# Designing an antibody against a polyketide synthase carrier domain

The target is the carrier domain of highly reducing polyketide synthase 19 from Pyricularia oryzae.

Target sequence: AVAAQALELVADKFSNLVLVPRDRLDLLRPLSDVGVDSMLAAEFRGWIYQQLKVNVPYLTMLASTTTLTMLSELIAGKL

Starting Fv, numbered sequentially along each chain: VH: QVQLQESGAEVMKPGASVKISCKATGYTFTSDETEWMKQRPGGGLEYIGEILPIAGDTYYNEKFKGKATFTADTSSNTAYMQLSSLTSEDSAVYYCARIGIDGTYWGQGTTLTVSS VL: DIELTQSPATLSVTPGDSVSLSCRASQSIGSMLHWYQQKSHEPPRLLIKYADELESGIPSRFSGSGSGTDFTLSINSVETEDFGMYFCGQDYDLPLTFGGGTKLEIK

Co-folded model of the target and the binder:
Amino acid sequence: AVAAQALELVADKFSNLVLVPRDRLDLLRPLSDVGVDSMLAAEFRGWIYQQLKVNVPYLTMLASTTTLTMLSELIAGKL
Amino acid sequence: QVQLQESGAEVMKPGASVKISCKATGYTFTSDETEWMKQRPGGGLEYIGEILPIAGDTYYNEKFKGKATFTADTSSNTAYMQLSSLTSEDSAVYYCARIGIDGTYWGQGTTLTVSS
Amino acid sequence: DIELTQSPATLSVTPGDSVSLSCRASQSIGSMLHWYQQKSHEPPRLLIKYADELESGIPSRFSGSGSGTDFTLSINSVETEDFGMYFCGQDYDLPLTFGGGTKLEIK
Repeated sequence: AVAAQALELVADKFSNLVLVPRDRLDLLRPLSDVGVDSMLAAEFRGWIYQQLKVNVPYLTMLASTTTLTMLSELIAGKL
Repeated sequence: QVQLQESGAEVMKPGASVKISCKATGYTFTSDETEWMKQRPGGGLEYIGEILPIAGDTYYNEKFKGKATFTADTSSNTAYMQLSSLTSEDSAVYYCARIGIDGTYWGQGTTLTVSS
Repeated sequence: DIELTQSPATLSVTPGDSVSLSCRASQSIGSMLHWYQQKSHEPPRLLIKYADELESGIPSRFSGSGSGTDFTLSINSVETEDFGMYFCGQDYDLPLTFGGGTKLEIK
């Protein structure tokens, strides 16, 4: 439940940042493959902290294995 | 009790290479970044870069590309930083750190002296 | 790179004085600014995280404030154990960066 709620929030924000409709996001594709640059990553990290009080380190955000699903699970474990 | 234990002080000659270790305990080493910092005598802190052990992903501050190389051994929960082509400008204290939402933890520091 | 500018470079005070240390970021970093204390021959010690959150075990005479680009570390009634270096650091974006430090010394 916490992970699913976190996924909903972060996926909605990510959709707006990368301009991909929410229903077309690939929840299993690494964030780095979607073309997220350092400025988008910084904005996303800042928003996550502001909304959820969870610090997601930059390298974790752009790791070759990090997906929205994994990010939501990581965030939920830190709440 | 998060703890980062660095290898001991090193005295090296110019042109050599050195490998500094950072053994982590008290947290999930493989899924957290290990950061590396440099501090010259009387100076401020400089971020060298970091490694995420599970994926092996690294980030290097542009100032240290070609100077520093990060590796990690997940079986021993140990991160490594190799510094190559040493000069006197590399003489400093080097820290590993784990920066997280629950706090920031630093190793005790490894003093490197490069002299002829 | 995000530059952090600390001022003043040195504060000379008597125990019991109250002081404020400044850290200014070259761009907005929200609240992702942290304060560290460093004594001679020791690693840095986290005092304040996320601009204003006191780290566990740190005396309540330390406090932080600010957001965006302007941040302040305050020490109410400085004690002799407080003398040393103070650094701000940001983890909003890579590379991580630190201020040049403020030395708090006995007058």

All structures and binding outcomes here are computed, not measured.

## Design 1

Q: What does VH Glu33Ser/Leu52His with VL Glu53Arg do? The original VH pair covers target Pro57, Leu59 and Thr60, while VL Glu53 hydrogen-bonds to target Tyr49.

A: Predicted binding is reduced, so the starting Fv remains the current lead. The complex cannot be modelled reliably, leaving the cause unclear.

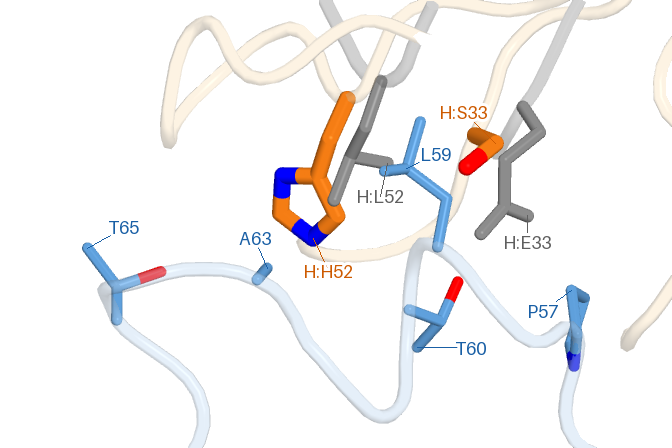
VH Glu33Ser/Leu52His near target Pro57, Leu59 and Thr60, with old side chains gray, new ones orange and target residues blue. Each close-up shows one of several predicted models, with close polar atoms joined by dashes; the text follows the consensus of the predictions, so the two can differ.

## Design 2

Q: How does VH Asp57Asn/Tyr59Gly with VL Tyr92Gln fare? Both original VH residues graze target Leu59, and VL Tyr92 rests on target Ala42.

A: It is a poorer predicted binder than the current lead. Removing aromatic rings may cost packing, but no dependable structure emerges to show this.

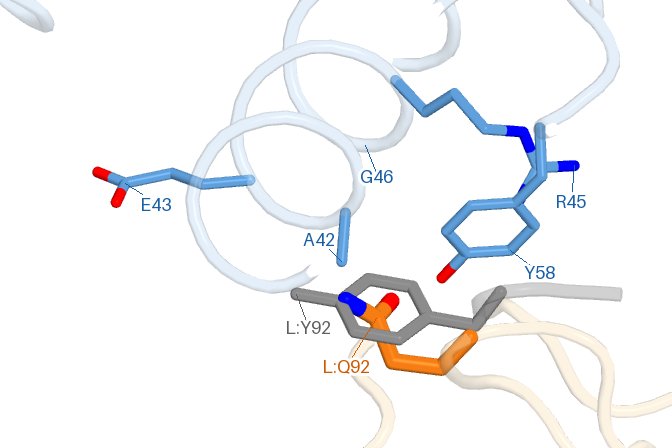
VL Tyr92Gln beside target Ala42 and Arg45.

## Design 3

Q: What follows from VH Ile101Tyr with VL Tyr50His/Leu94Arg? The outgoing residues contact target Asn55, Tyr49 and Tyr58, respectively.

A: The modelled interface improves, making this the current lead. VH Tyr101 touches target Asn55 and Lys78, and VL His50 adds a hydrogen bond to target Tyr49. These gains may outweigh placing VL Arg94, which lies against target Tyr58, near the likewise positive target Arg45.

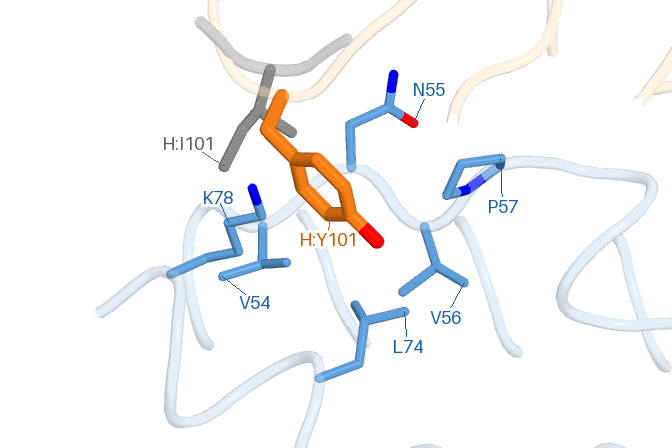
VH Ile101Tyr with target Asn55 and Lys78.

## Design 4

Q: VH Glu50 lies against target Leu59, and VL Asp91 hydrogen-bonds through its backbone to target Arg45. What about VH Glu50Ile with VL Asp91Glu?

A: Predicted binding is essentially unchanged, and neither mutation is kept. VH Ile50 still meets target Leu59, suggesting this contact needs no charge. VL Glu91 loses the hydrogen bond, perhaps offset by one from VH Tyr101 to the target Ala42 backbone.

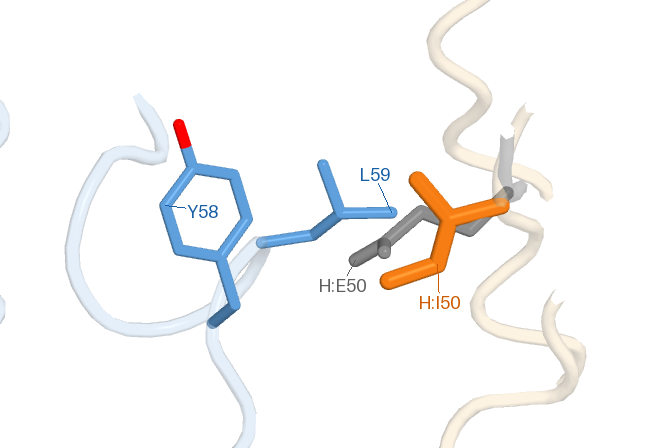
VH Glu50Ile beside target Tyr58 and Leu59.

## Design 5

Q: What happens with VH Asp57Tyr/Ile99Leu and VL Tyr92Trp? VH Asp57 skims target Leu59 and Ala63, VH Ile99 skims target Asn55, and VL Tyr92 contacts target Ala42.

A: The design is predicted to bind more weakly. VH Tyr57 gains a hydrogen bond to target Ser64, VL Trp92 stays on target Ala42, and VH Leu99 makes no lasting contact. These contacts do not explain the decline.

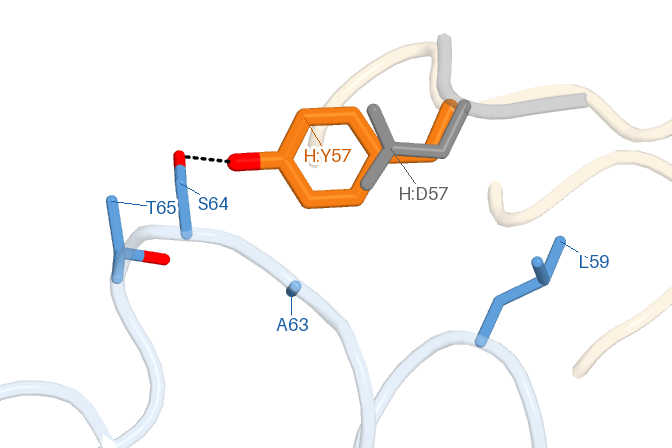
VH Asp57Tyr near target Ala63 and Ser64.

## Design 6

Q: VL His50 packs against and hydrogen-bonds to target Tyr49, while VL Tyr92 covers target Ala42. What does VL His50Asn/Tyr92Gly do?

A: Predicted binding is improved, and this becomes the current lead. Both smaller residues only brush the target, but VH Tyr101 now hydrogen-bonds to target Arg45 and VH Asp102 meets target Tyr49. Trimming VL may give CDR-H3 room to settle.

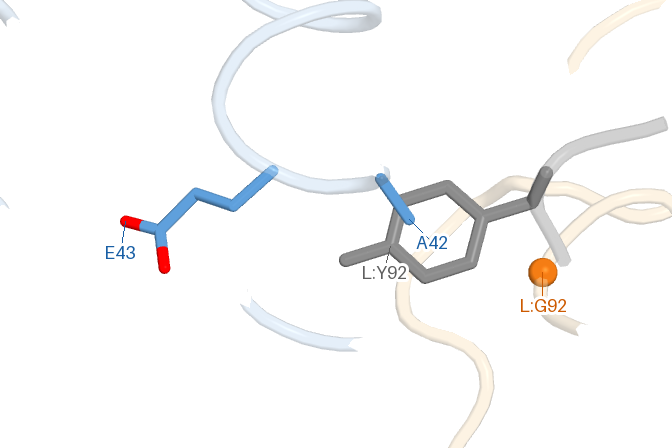
VL Tyr92Gly beside target Ala42 and Glu43.

## Design 7

Q: How does VH Asp102Asn with VL Arg94Met compare? The aspartate contacts target Tyr49, and the arginine contacts target Tyr58 near target Arg45.

A: The modelled interface deteriorates. VL Met94 keeps the packing without the charge conflict, but VH Asn102 disengages. The VH Asp32 salt bridge to target Lys78 and the VH Tyr101 bond to target Arg45 disappear, which may explain the loss.

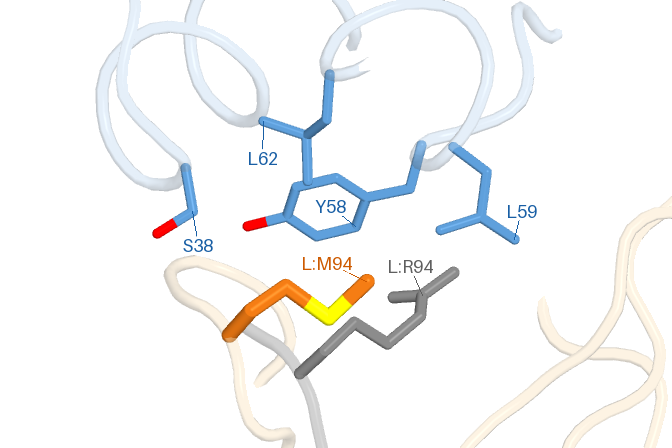
VL Arg94Met near target Tyr58 and Leu59.

## Design 8

Q: What comes of VH Thr58Met/Tyr101Trp with VL Asn50His? VH Tyr101 lies across target Arg45, Gly46 and Tyr49, while VH Thr58 grazes target Leu59 and VL Asn50 grazes target Tyr49.

A: Predicted binding is about the same, and the current lead stays. VH Trp101 covers the same patch without the bond to target Arg45. New contacts, including VH Asp32 bonding to target Asn55, may compensate.

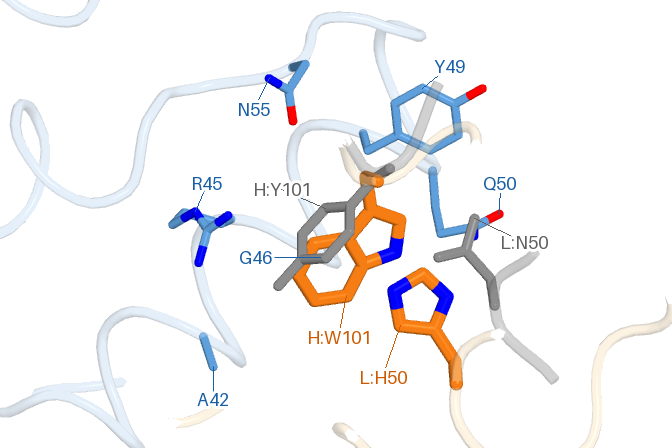
VH Tyr101Trp and VL Asn50His around target Arg45, Gly46 and Tyr49.

## Design 9

Q: VH Ile51 lightly touches target Leu59, and VH Asp102 rests on target Tyr49. What does VH Ile51Ala/Asp102Asn change?

A: Predicted binding is reduced. The antibody shifts, VH Asn102 bonds to the target Lys78 backbone, and VH Glu33 leaves target Tyr58. Together with design 7, this suggests the aspartate helps position CDR-H3, though neither design isolates it.

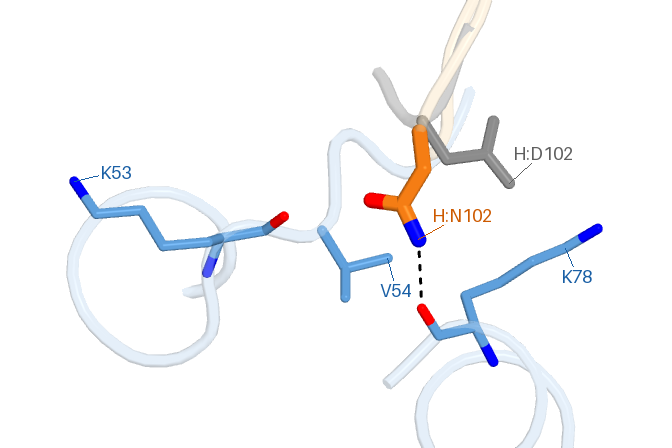
VH Asp102Asn near target Lys53 and Lys78, with the old binder overlaid on the new pose.

## Design 10

Q: What about VH Arg98Gly with VL Asp91Phe? The existing residues just reach target Asn55 and Arg45, respectively.

A: This is a poorer predicted binder. Neither replacement holds a contact, and hydrogen bonds vanish between VH Tyr101 and target Arg45 and between VL Asp93 and target Ser38. The old residues may support their loops indirectly.

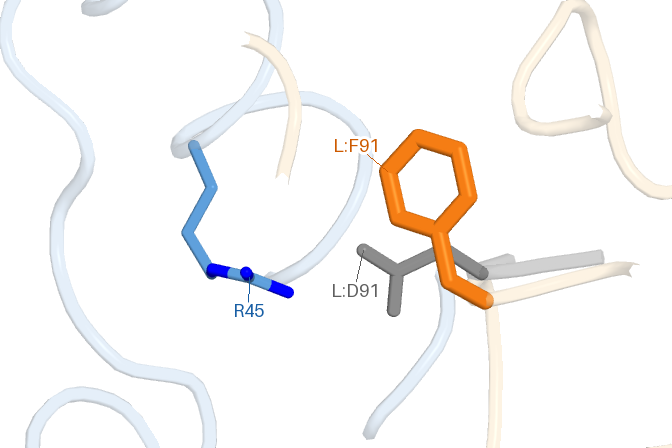
VL Asp91Phe with target Arg45.

## Design 11

Q: How does VH Arg98Tyr/Tyr101Gly with VL Arg94Tyr fare? VH Arg98 brushes target Asn55, VH Tyr101 spans target Arg45, Gly46 and Tyr49, and VL Arg94 contacts target Tyr58.

A: It is predicted to bind more weakly. The antibody moves, and VL Tyr94 gains a bond to the target Leu59 backbone. That probably cannot offset glycine at VH 101, which has no side chain to cover the target helix.

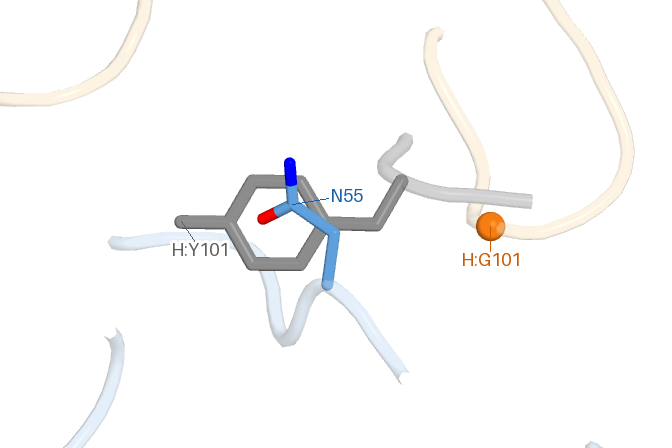
VH Tyr101Gly near target Asn55, with the old binder overlaid on the new pose.

## Design 12

Q: Target Tyr49 packs against VH Asp102 and hydrogen-bonds to VL Glu53. What follows from VH Asp102Ile with VL Glu53Met?

A: Predicted binding is greatly reduced. VL Met53 touches target Tyr49 without the hydrogen bond, VH Ile102 leaves that ring, and the salt bridge to target Lys78 breaks. This tyrosine may favor polar partners over purely hydrophobic ones.

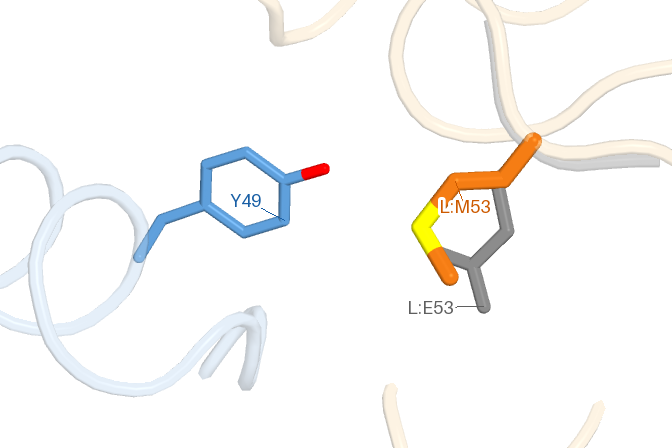
VL Glu53Met beside target Tyr49, with the old binder overlaid on the new pose.

## Design 13

Q: What does VL Glu53Leu/Arg94Trp do? The glutamate hydrogen-bonds to target Tyr49, and the arginine lies on target Tyr58.

A: The modelled interface deteriorates sharply. The antibody binds in a different orientation, with VL Trp94 against target Tyr58 and Leu59 and VL Leu53 hardly reaching target Tyr49. The lost hydrogen bond, the added bulk or both could be responsible.

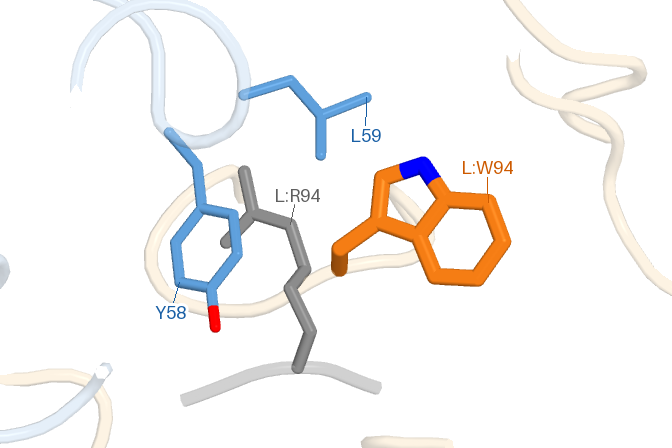
VL Arg94Trp with target Tyr58 and Leu59.

## Design 14

Q: VH Ser31 skims target Pro57 and Lys78, and VL Gly92 skims target Ser38 and Ala42. What happens with VH Ser31Asp and VL Gly92Tyr?

A: The design is predicted to bind more tightly and becomes the current lead. VL Tyr92 restores packing against target Ala42, so glycine may not have driven the gain in design 6. VH Asp31 remains peripheral, though its charge could complement target Lys78.

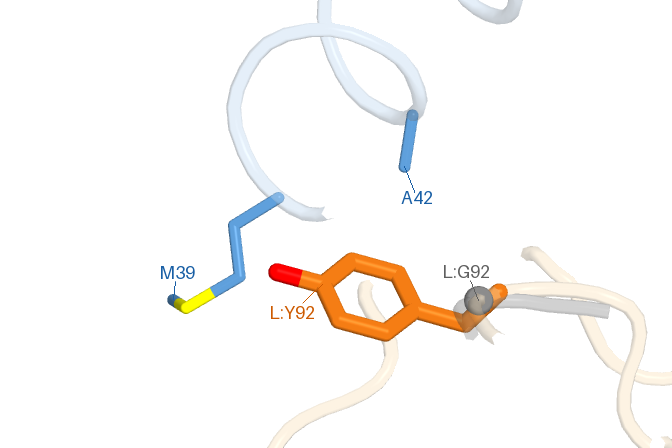
VL Gly92Tyr near target Met39 and Ala42.

## Design 15

Q: How does VH Tyr101Trp with VL Asn50His/Arg94Leu compare? VH Tyr101 hydrogen-bonds to target Arg45, VL Asn50 grazes target Tyr49, and VL Arg94 contacts target Tyr58.

A: Predicted binding is reduced. VL Leu94 stays on target Tyr58, but the antibody shifts and VH Trp101 moves to a patch including target Val54, Val56 and Leu74. This hydrophobic packing apparently fails to replace the helix contacts.

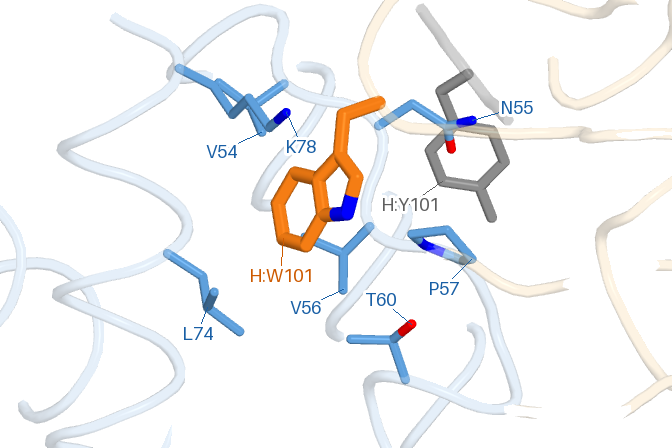
VH Tyr101Trp among target Val54, Val56 and Leu74, with the old binder overlaid on the new pose.

## Design 16

Q: What about just VH Tyr101Trp and VL Asn50His, starting from the same contacts with target Arg45 and Tyr49?

A: This is a much poorer predicted binder than the current lead. VL His50 hydrogen-bonds to target Tyr49, but VH Trp101 again relocates and VH Asp32 loses its salt bridge to target Lys78. The shifted pose probably costs more than it gains.

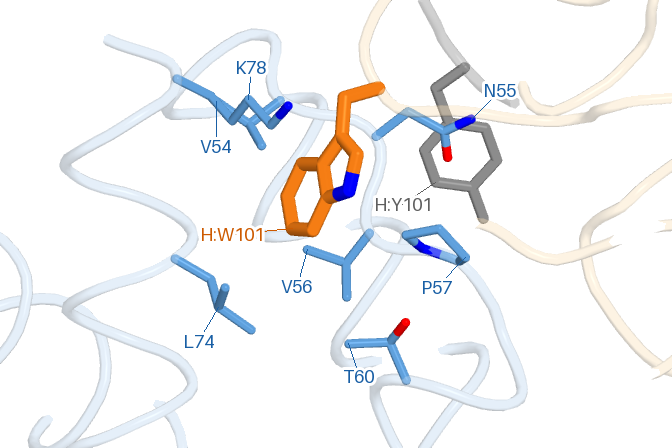
VH Tyr101Trp near target Val54, Pro57 and Lys78, with the old binder overlaid on the new pose.

## Design 17

Q: What does VH Thr58Met/Tyr101Trp do? The threonine brushes target Leu59, and the tyrosine covers target Arg45, Gly46 and Tyr49.

A: The modelled interface deteriorates. VH Met58 stays marginal, and VH Trp101 remains on the helix without bonding to target Arg45. The missing hydroxyl may matter, although design 8 tolerates its loss in another background.

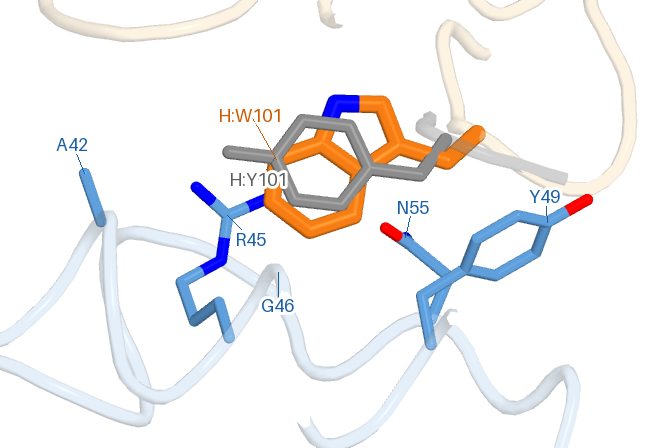
VH Tyr101Trp against target Arg45, Gly46 and Tyr49.

## What this target wants

Design 14 is the best overall and a far better predicted binder than the start, with moderate confidence in its modelled interface. It carries VH Ser31Asp/Ile101Tyr and VL Tyr50Asn/Leu94Arg.

Final sequence: VH: QVQLQESGAEVMKPGASVKISCKATGYTFTDDETEWMKQRPGGGLEYIGEILPIAGDTYYNEKFKGKATFTADTSSNTAYMQLSSLTSEDSAVYYCARIGYDGTYWGQGTTLTVSS VL: DIELTQSPATLSVTPGDSVSLSCRASQSIGSMLHWYQQKSHEPPRLLIKNADELESGIPSRFSGSGSGTDFTLSINSVETEDFGMYFCGQDYDRPLTFGGGTKLEIK

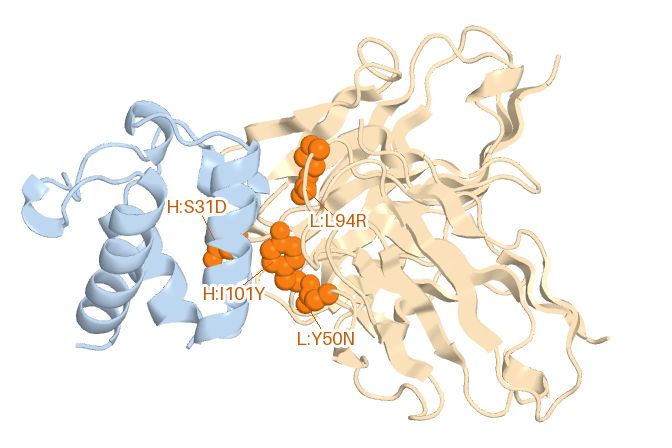
The final complex, with the target pale blue, the binder pale orange and side chains that differ from the start as orange spheres.

The predictions favor tyrosine at VH 101, whose ring covers target Arg45, Gly46 and Tyr49 while its hydroxyl bonds to the arginine and its backbone to target Asn55. They favor acidic residues at VH 102 and VL 53 around target Tyr49, and at VH 32 opposite target Lys78.

VH Glu33, Glu50, Leu52 and Asp57 enclose target Leu59, with isoleucine apparently tolerated at VH 50. VL Tyr92, Asp93 and Arg94 meet target Ala42, Ser38 and Tyr58, respectively. Despite its nearby like charge, no design replacing VL Arg94 improves predicted binding.

The models disfavor hydrophobic replacements at VL 53, loss of VH Asp102, and glycine or usually tryptophan at VH 101. Because the mutations come in groups, each of these preferences remains an inference.